# Editing a nanobody against a cytoplasmic protein

The target was a cytoplasmic protein, or possibly a single domain of one.

Target sequence: MDINGIKVASVERFNKYAEWLARQMVAGVPLASHACPHCGSALHAIANGDKGDQWDSTCACPVCDKMFHRSIIHGEGAPAINIIKLDRGW

Starting nanobody sequence: QVQLQESGGGLVQPGGSLRLSCAASGFTFSDYLMSWVRQAPGEGREWVSSITALENAPYYADSVKGRFTIARDNVKNTLYLLMDSLKSDDTAVYYCARIDLTVREPSWGQGTQVTVSS

The two are predicted to dock like this:
């Protein structure tokens, strides 16, 4: 399955992500973007944390389904986003 | 240049029905998730429904589920919202929105007024 020439691993998972993102955009929720470390697709995360907040997540890419760890560190301006590619396994 | 033009709004009694249309041009319509969003006087924008580009999967806000139907015609480049069992709470300006997952902001139409009044 393709969208704009990009193959997706699961149409259901991608569609749920797309719908979720549409709702955030409509509501004007602050977003930060980064690339999936596996497939390079642009991904978005909610970025409305307070200065000093650190949010850590284990994420599945909605495009390729591969796992990565994402750390969002909130400061004075745009948050710092650190991505760690995960191997197979948890 | 992205253009979205809503139509089909009007005055209707509670329990009535309307069909909204959004004519799209300036982009490849079938490639984009499309949404309906409404705004009542003095309130923020409320997401109503979306339909995805892949497999035309529909999604609805709980407040309209079972009463509203979103549809798209990728040949005519037109988005629809079929509204049944309308209530006074549905009174709002209804906007068509194009969602581009690679950018932060939707492209918006100018809106069409729906008024549900006894």
């Amino acid at each position: 399955m393709d969208i704009n020439g990009i193959k997706v691993a699961s149409v259901e998972r991608f569609n749920k992500y797309a719908e979720w993102l549409a709702r955030q955009m409509v509501a004007g929720v602050p977003l930060a973007s980064h690339a999936c470390p596996h497939c390079g697709s642009a991904l978005h995360a909610i970025a409305n944390g307070d200065k000093g907040d650190q949010w850590d997540s284990t994420c599945a890419c909605p495009v390729c389904d591969k796992m990565f760890h994402r750390s969002i560190i909130h400061g004075e301006g745009a948050p710092a986003i650190n991505i760690i590619k995960l191997d197979r396994g948890w | 240049q992205v253009q979205l033009q809503e139509s089909g709004g009007g005055l209707v009694q509670p329990g009535g029905s309307l069909r909204l249309s959004c004519a799209a041009s300036g982009f490849t319509f079938s490639d984009y998730l499309m949404s309906w969003v409404r705004q009542a006087p003095g309130e923020g924008r409320e997401w109503v429904s979306s339909i995805t580009a892949l497999e035309n999967a529909p999604y609805y806000a709980d407040s309209v589920k079972g009463r509203f139907t979103i549809a798209r015609d990728n040949v005519k480049n037109t988005l629809y919202l079929l509204m049944d069992s309308l209530k006074s709470d549905d009174t709002a300006v209804y906007y068509c929105a194009r969602i581009d997952l690679t950018v932060r902001e939707p492209s918006w139409g100018q809106g069409t007024q729906v008024t549900v009044s006894s």

The site centered on a helical face of the target, where nonpolar Val11, Phe14, Ala18, Leu21, Ala22, Met25 and Val26 lay alongside polar Asn15, Lys16, Glu19 and Arg23. The N-terminal loop and the strand residues Leu31, Ala42 and His44 completed it. The nanobody met this surface with its three CDRs and part of its framework.

All structures and effects here were computed rather than measured, with each design judged at its predicted interface. Residues are numbered sequentially along each chain, not by an antibody scheme. Each mutant was built on and compared with the reference, the best design up to that point.

1. Thr52Asn, in CDR2, sharply decreased predicted affinity. The threonine had rested against target Asn15 and formed a hydrogen bond with it, whereas the mutant could not be placed reliably on the target. Asparagine can also form hydrogen bonds, so polarity alone was apparently not enough, and threonine's reach and shape probably mattered too.

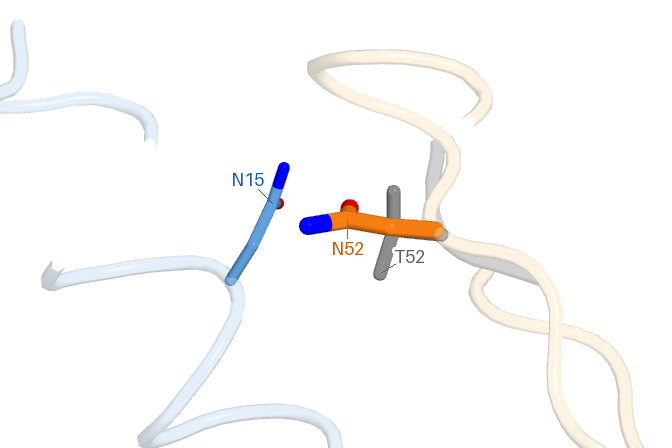
Thr52Asn is overlaid on the reference pose beside target Asn15, with the old side chain gray, the new one orange and the target blue. The close-ups each come from a single predicted structure, whose polar contacts are dashed; a bond that most other predictions lack is treated as absent in the text.

2. Ser50Met, also in CDR2, left predicted binding about the same. The serine had only grazed target Ala22, while the longer methionine lay against both Ala22 and Glu19. The added contact brought no evident benefit, and the serine stayed.

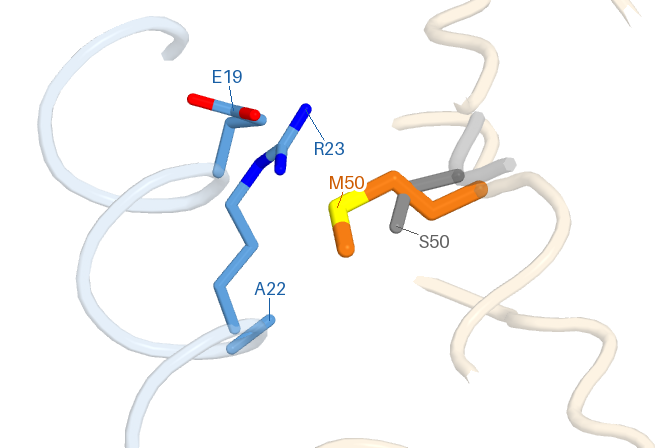
Ser50Met is shown with target Glu19, Ala22 and Arg23.

3. Ser35Thr/Ile99Pro was strongly disfavored by the calculation. In the reference, Ile99 of CDR3 sat against target Ala22, which Ser35 of CDR1 scarcely reached. The mutant yielded no dependable complex. Proline restricts the backbone and may have distorted CDR3, but the effects of the two edits could not be separated.

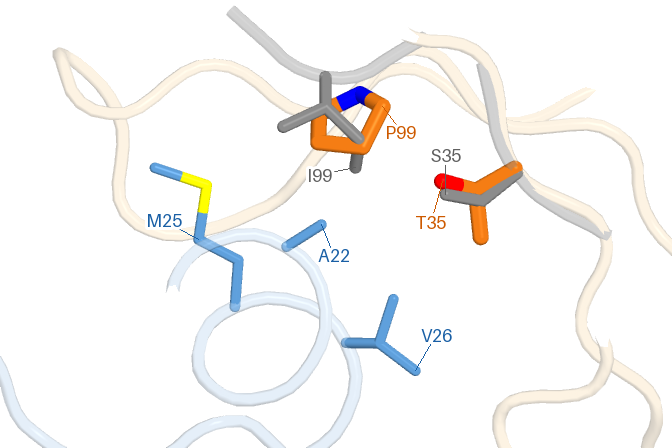
Ser35Thr/Ile99Pro is overlaid on the reference pose near target Ala22, Met25 and Val26.

4. Leu54Asn, in CDR2, was predicted to impair binding severely. The leucine had nestled against target Ile3 and Phe14 while its backbone hydrogen-bonded to Asn15. With asparagine, the binding mode became uncertain. A polar amide was probably a poor substitute for a hydrocarbon side chain in this greasy patch.

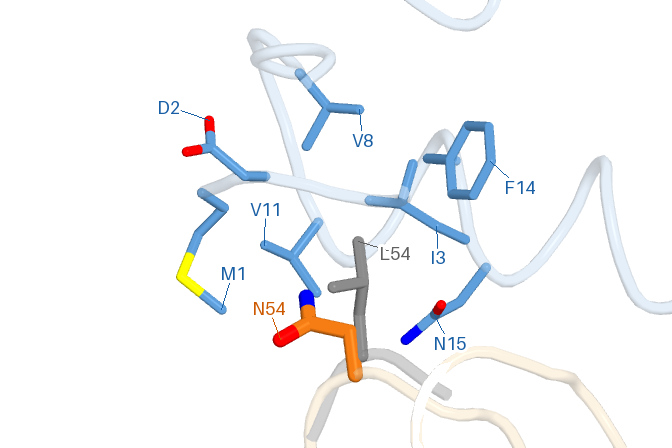
Leu54Asn is overlaid on the reference pose among target residues including Ile3, Phe14 and Asn15.

5. The Tyr59Lys mutant was predicted to bind far more weakly. This CDR2 tyrosine had lain against target Glu19. Although lysine could in principle pair with that glutamate, no convincing complex emerged, suggesting that the broad ring offered something a flexible, positive chain could not.

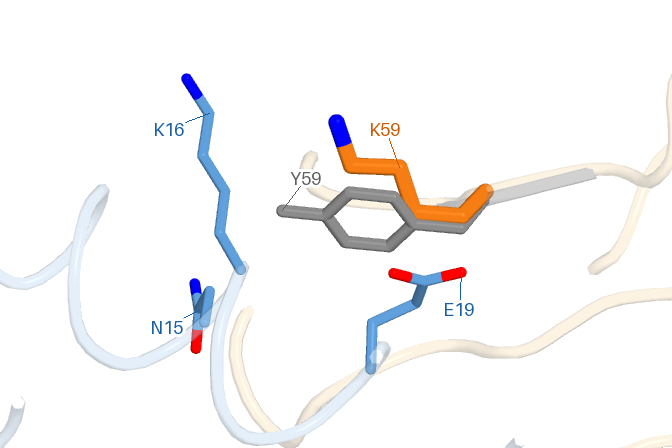
Tyr59Lys is overlaid on the reference pose beside target Asn15, Lys16 and Glu19.

6. Asp31Gln/Thr102His increased predicted affinity, and this mutant became the reference. In CDR1, Asp31 had only skimmed target Ile3 and Asn4, whereas glutamine settled against Asn4. In CDR3, Thr102 had brushed target His44, and histidine extended that light contact to Ile6 and Ala42. The larger side chains may have reached the margins of the site better, though neither edit was tested alone.

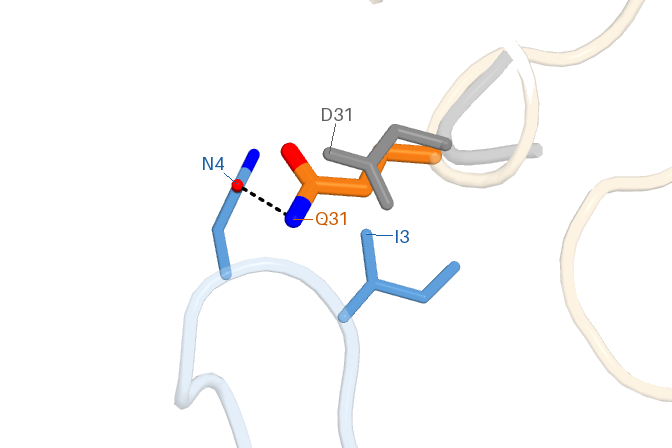
Asp31Gln is shown with target Ile3 and Asn4.

7. Tyr59Val/Asp100Glu was predicted to diminish binding greatly. It removed the ring that lay on target Glu19 and lengthened a CDR3 residue that had hardly touched target Met25. No trustworthy arrangement of the two proteins was found. Losing the tyrosine was a plausible cause, given mutant 5, but Asp100Glu may have contributed.

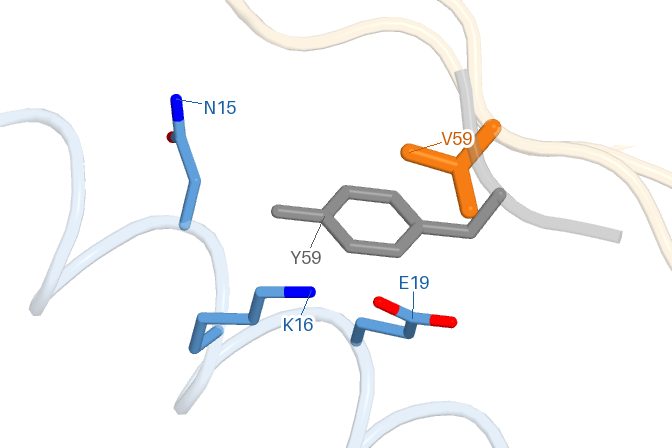
Tyr59Val is shown with target Asn15, Lys16 and Glu19.

8. With Thr52Ile, predicted affinity fell steeply. Isoleucine kept threonine's branched shape but lacked the hydroxyl for hydrogen bonding to target Asn15, and the mutant had no well-defined placement. Together with mutant 1, this suggested that the position needed both compactness and a suitably placed polar group.

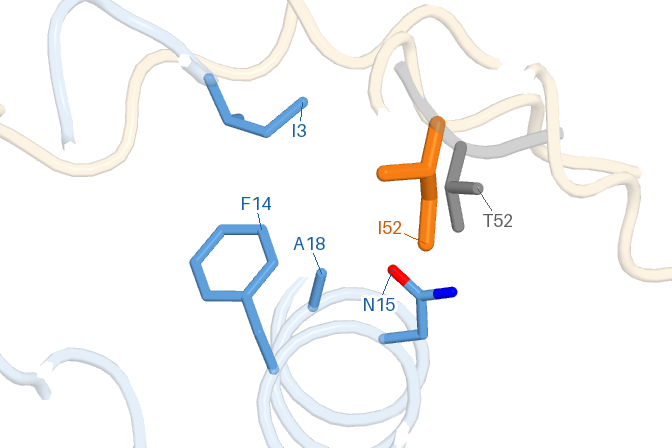
Thr52Ile is shown with target Ile3, Phe14, Asn15 and Ala18.

9. Ser35Asn was disfavored by the calculation. Like the serine, asparagine made only glancing contact with target Ala22. The differences appeared in CDR3, where Ile99 gained contact with target Met25 and Leu101 lost contact with target Leu21. The bigger side chain may have disturbed the neighboring loop's fit.

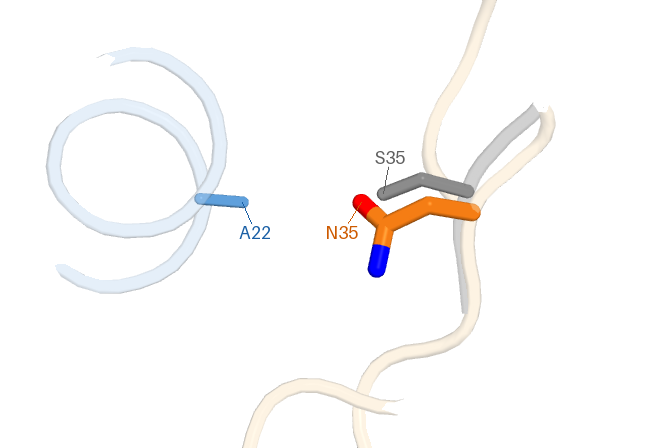
Ser35Asn is shown with target Ala22.

10. Pro106Ile, in CDR3, was predicted to boost binding and was carried forward. Proline had rested on target Met25, while isoleucine covered Val26 as well, a plausible match for this nonpolar end of the helix. The binder's Ile99 and Arg104 also gained contact with Met25, and its Tyr59 with target Asn15, although its Leu101 drew away from target Phe14.

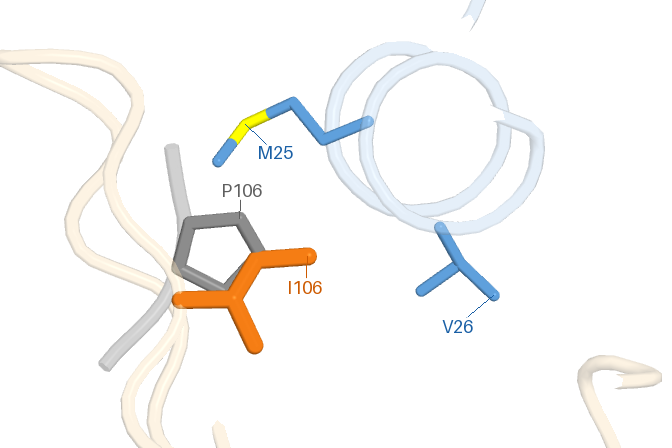
Pro106Ile is shown with target Met25 and Val26.

11. Glu55Leu, in CDR2, made little difference to predicted affinity and was not kept. Both side chains leaned on target Val11, while framework Trp47 lost its contact with target Glu19. Glutamate's own methylene groups may already have supplied what the valine needed.

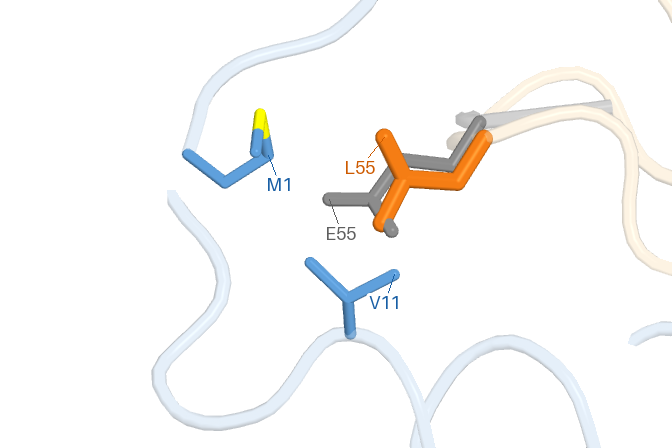
Glu55Leu is shown with target Met1 and Val11.

12. The Arg104Ala mutant was predicted to bind more tightly and became the reference. This CDR3 arginine had contacted target Met25, Leu31 and His44, with hydrogen bonds to Ser33, His44 and the Leu31 backbone. Alanine gave up those bonds but still touched Met25 and His44. Meanwhile, the binder's Leu101 regained target Phe14, and its His102 settled onto target Ala42 and formed a backbone hydrogen bond to His44. Removing the bulky side chain seemingly let the loop seat more closely.

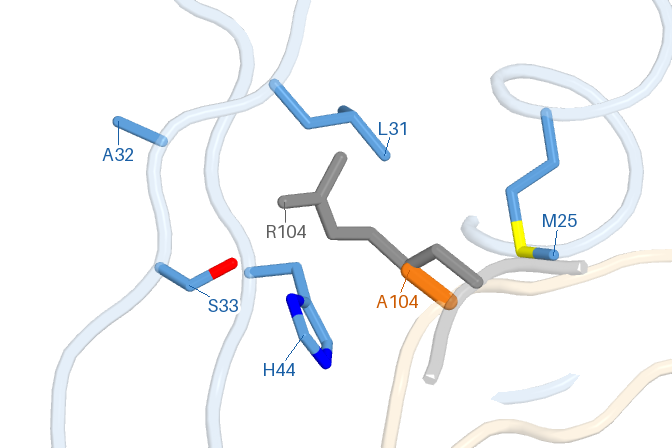
Arg104Ala is shown with target Met25, Leu31, Ala32, Ser33 and His44.

13. His102Ile was neither favored nor disfavored by the calculation, so histidine remained. Isoleucine lost the contact with target Ala42 but preserved the backbone hydrogen bond to target His44. At this position, the main chain may have mattered more than the side chain.

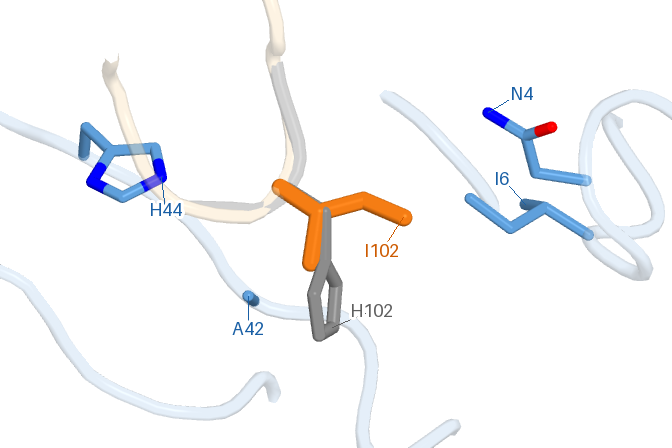
His102Ile is shown with target Asn4, Ile6, Ala42 and His44.

14. Ser50Val/Glu55Met decreased predicted affinity. Valine pressed against target Glu19, where serine had merely grazed Ala22, and methionine reached target Met1 in addition to Val11. These added contacts did not explain the decline, and neither edit could be singled out.

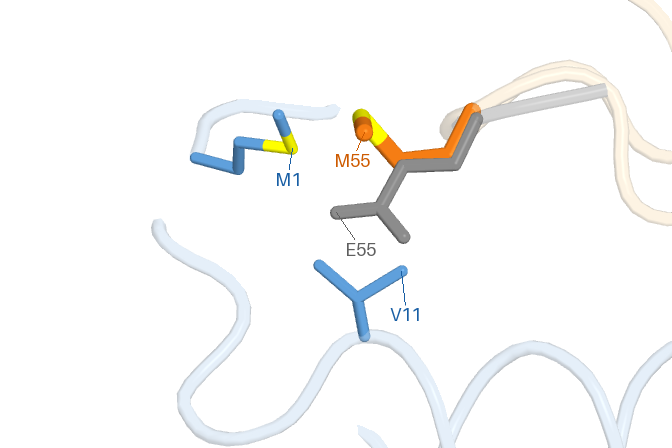
Glu55Met is shown with target Met1 and Val11.

15. Ser35Tyr/Ser50Ala was predicted to impair binding greatly. The tyrosine spread across target Ala22, Arg23 and Val26, while the alanine only brushed Glu19. Framework Trp108 gained contact with target Val26 as Trp47 lost it, and the binder's Tyr59 parted from target Asn15. The large ring may have wedged the surfaces out of alignment, in keeping with mutant 9, although Ser50Ala could have played a part.

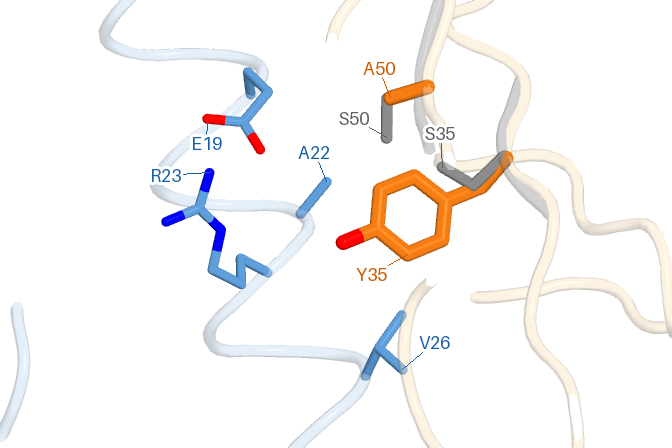
Ser35Tyr/Ser50Ala is shown with target Glu19, Ala22, Arg23 and Val26.

16. The Thr52Ile/Tyr59Met mutant was predicted to bind much more weakly. Isoleucine still touched target Asn15 but made no hydrogen bond, and methionine kept contact with Glu19 while losing Asn15. The binder's Leu54 also lost its backbone bond to Asn15 and its contacts with target Val8 and Phe14. A new main-chain hydrogen bond between binder Gln31 and target Asn4 evidently did not compensate. As in earlier mutants at these positions, disruption of the CDR2 fit was the likely cause.

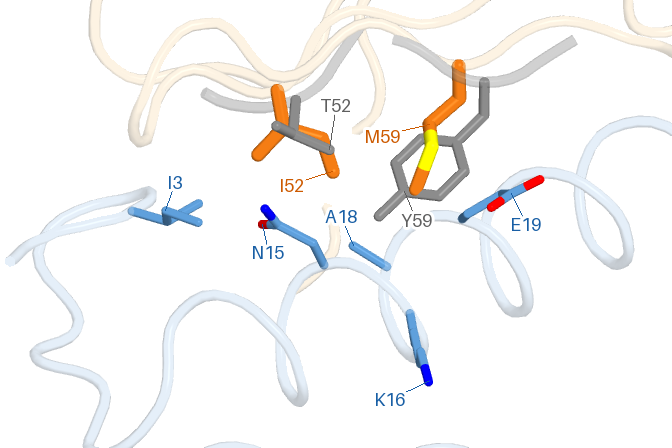
Thr52Ile/Tyr59Met is shown with target Ile3, Asn15, Lys16, Ala18 and Glu19.

The best design overall was mutant 12, which carried Asp31Gln/Thr102His/Arg104Ala/Pro106Ile. It was predicted to bind far more tightly than the starting nanobody, and its interface was modelled with confidence.

Final sequence: QVQLQESGGGLVQPGGSLRLSCAASGFTFSQYLMSWVRQAPGEGREWVSSITALENAPYYADSVKGRFTIARDNVKNTLYLLMDSLKSDDTAVYYCARIDLHVAEISWGQGTQVTVSS

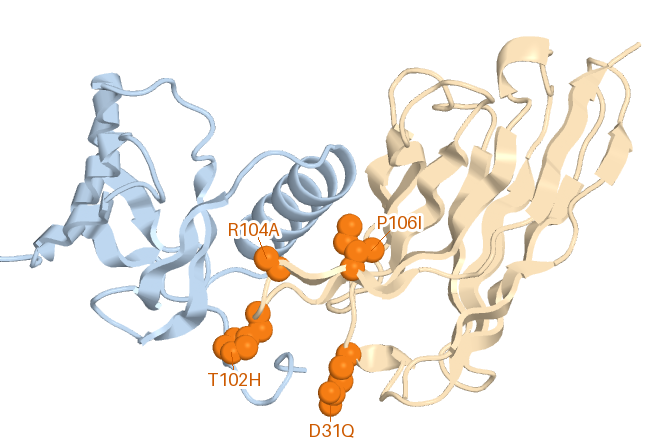
The final complex is shown with the target pale blue, the nanobody pale orange and the side chains that differ from the start as orange spheres.

For this target, the predictions favored a binder that covered the nonpolar helical face and placed hydrogen bonds at Asn15 and His44. In the binder's CDR2, that meant a small hydroxyl-bearing Thr52 for target Asn15, a hydrophobic Leu54 for the patch around target Ile3 and Phe14, and an aromatic Tyr59 over target Glu19. The binder's Leu33, Val37, Trp47, Ile99 and Leu101 covered much of the remaining helix, although none was edited on its own.

In CDR3, the calculation preferred a branched hydrophobic residue at 106, against target Met25 and Val26, and a small one at 104, which appeared to let the backbone approach target His44. Binder Gln31 and His102 were favored as a pair, while leucine at 55, isoleucine at 102 and methionine at 50 were tolerated without gain. The predictions argued against replacing the binder's Thr52, Leu54 or Tyr59, against enlarging its Ser35 and, less certainly, against proline at 99. Extra contact alone was a poor guide to predicted affinity, so an edit was best judged together with its effects on the rest of the interface.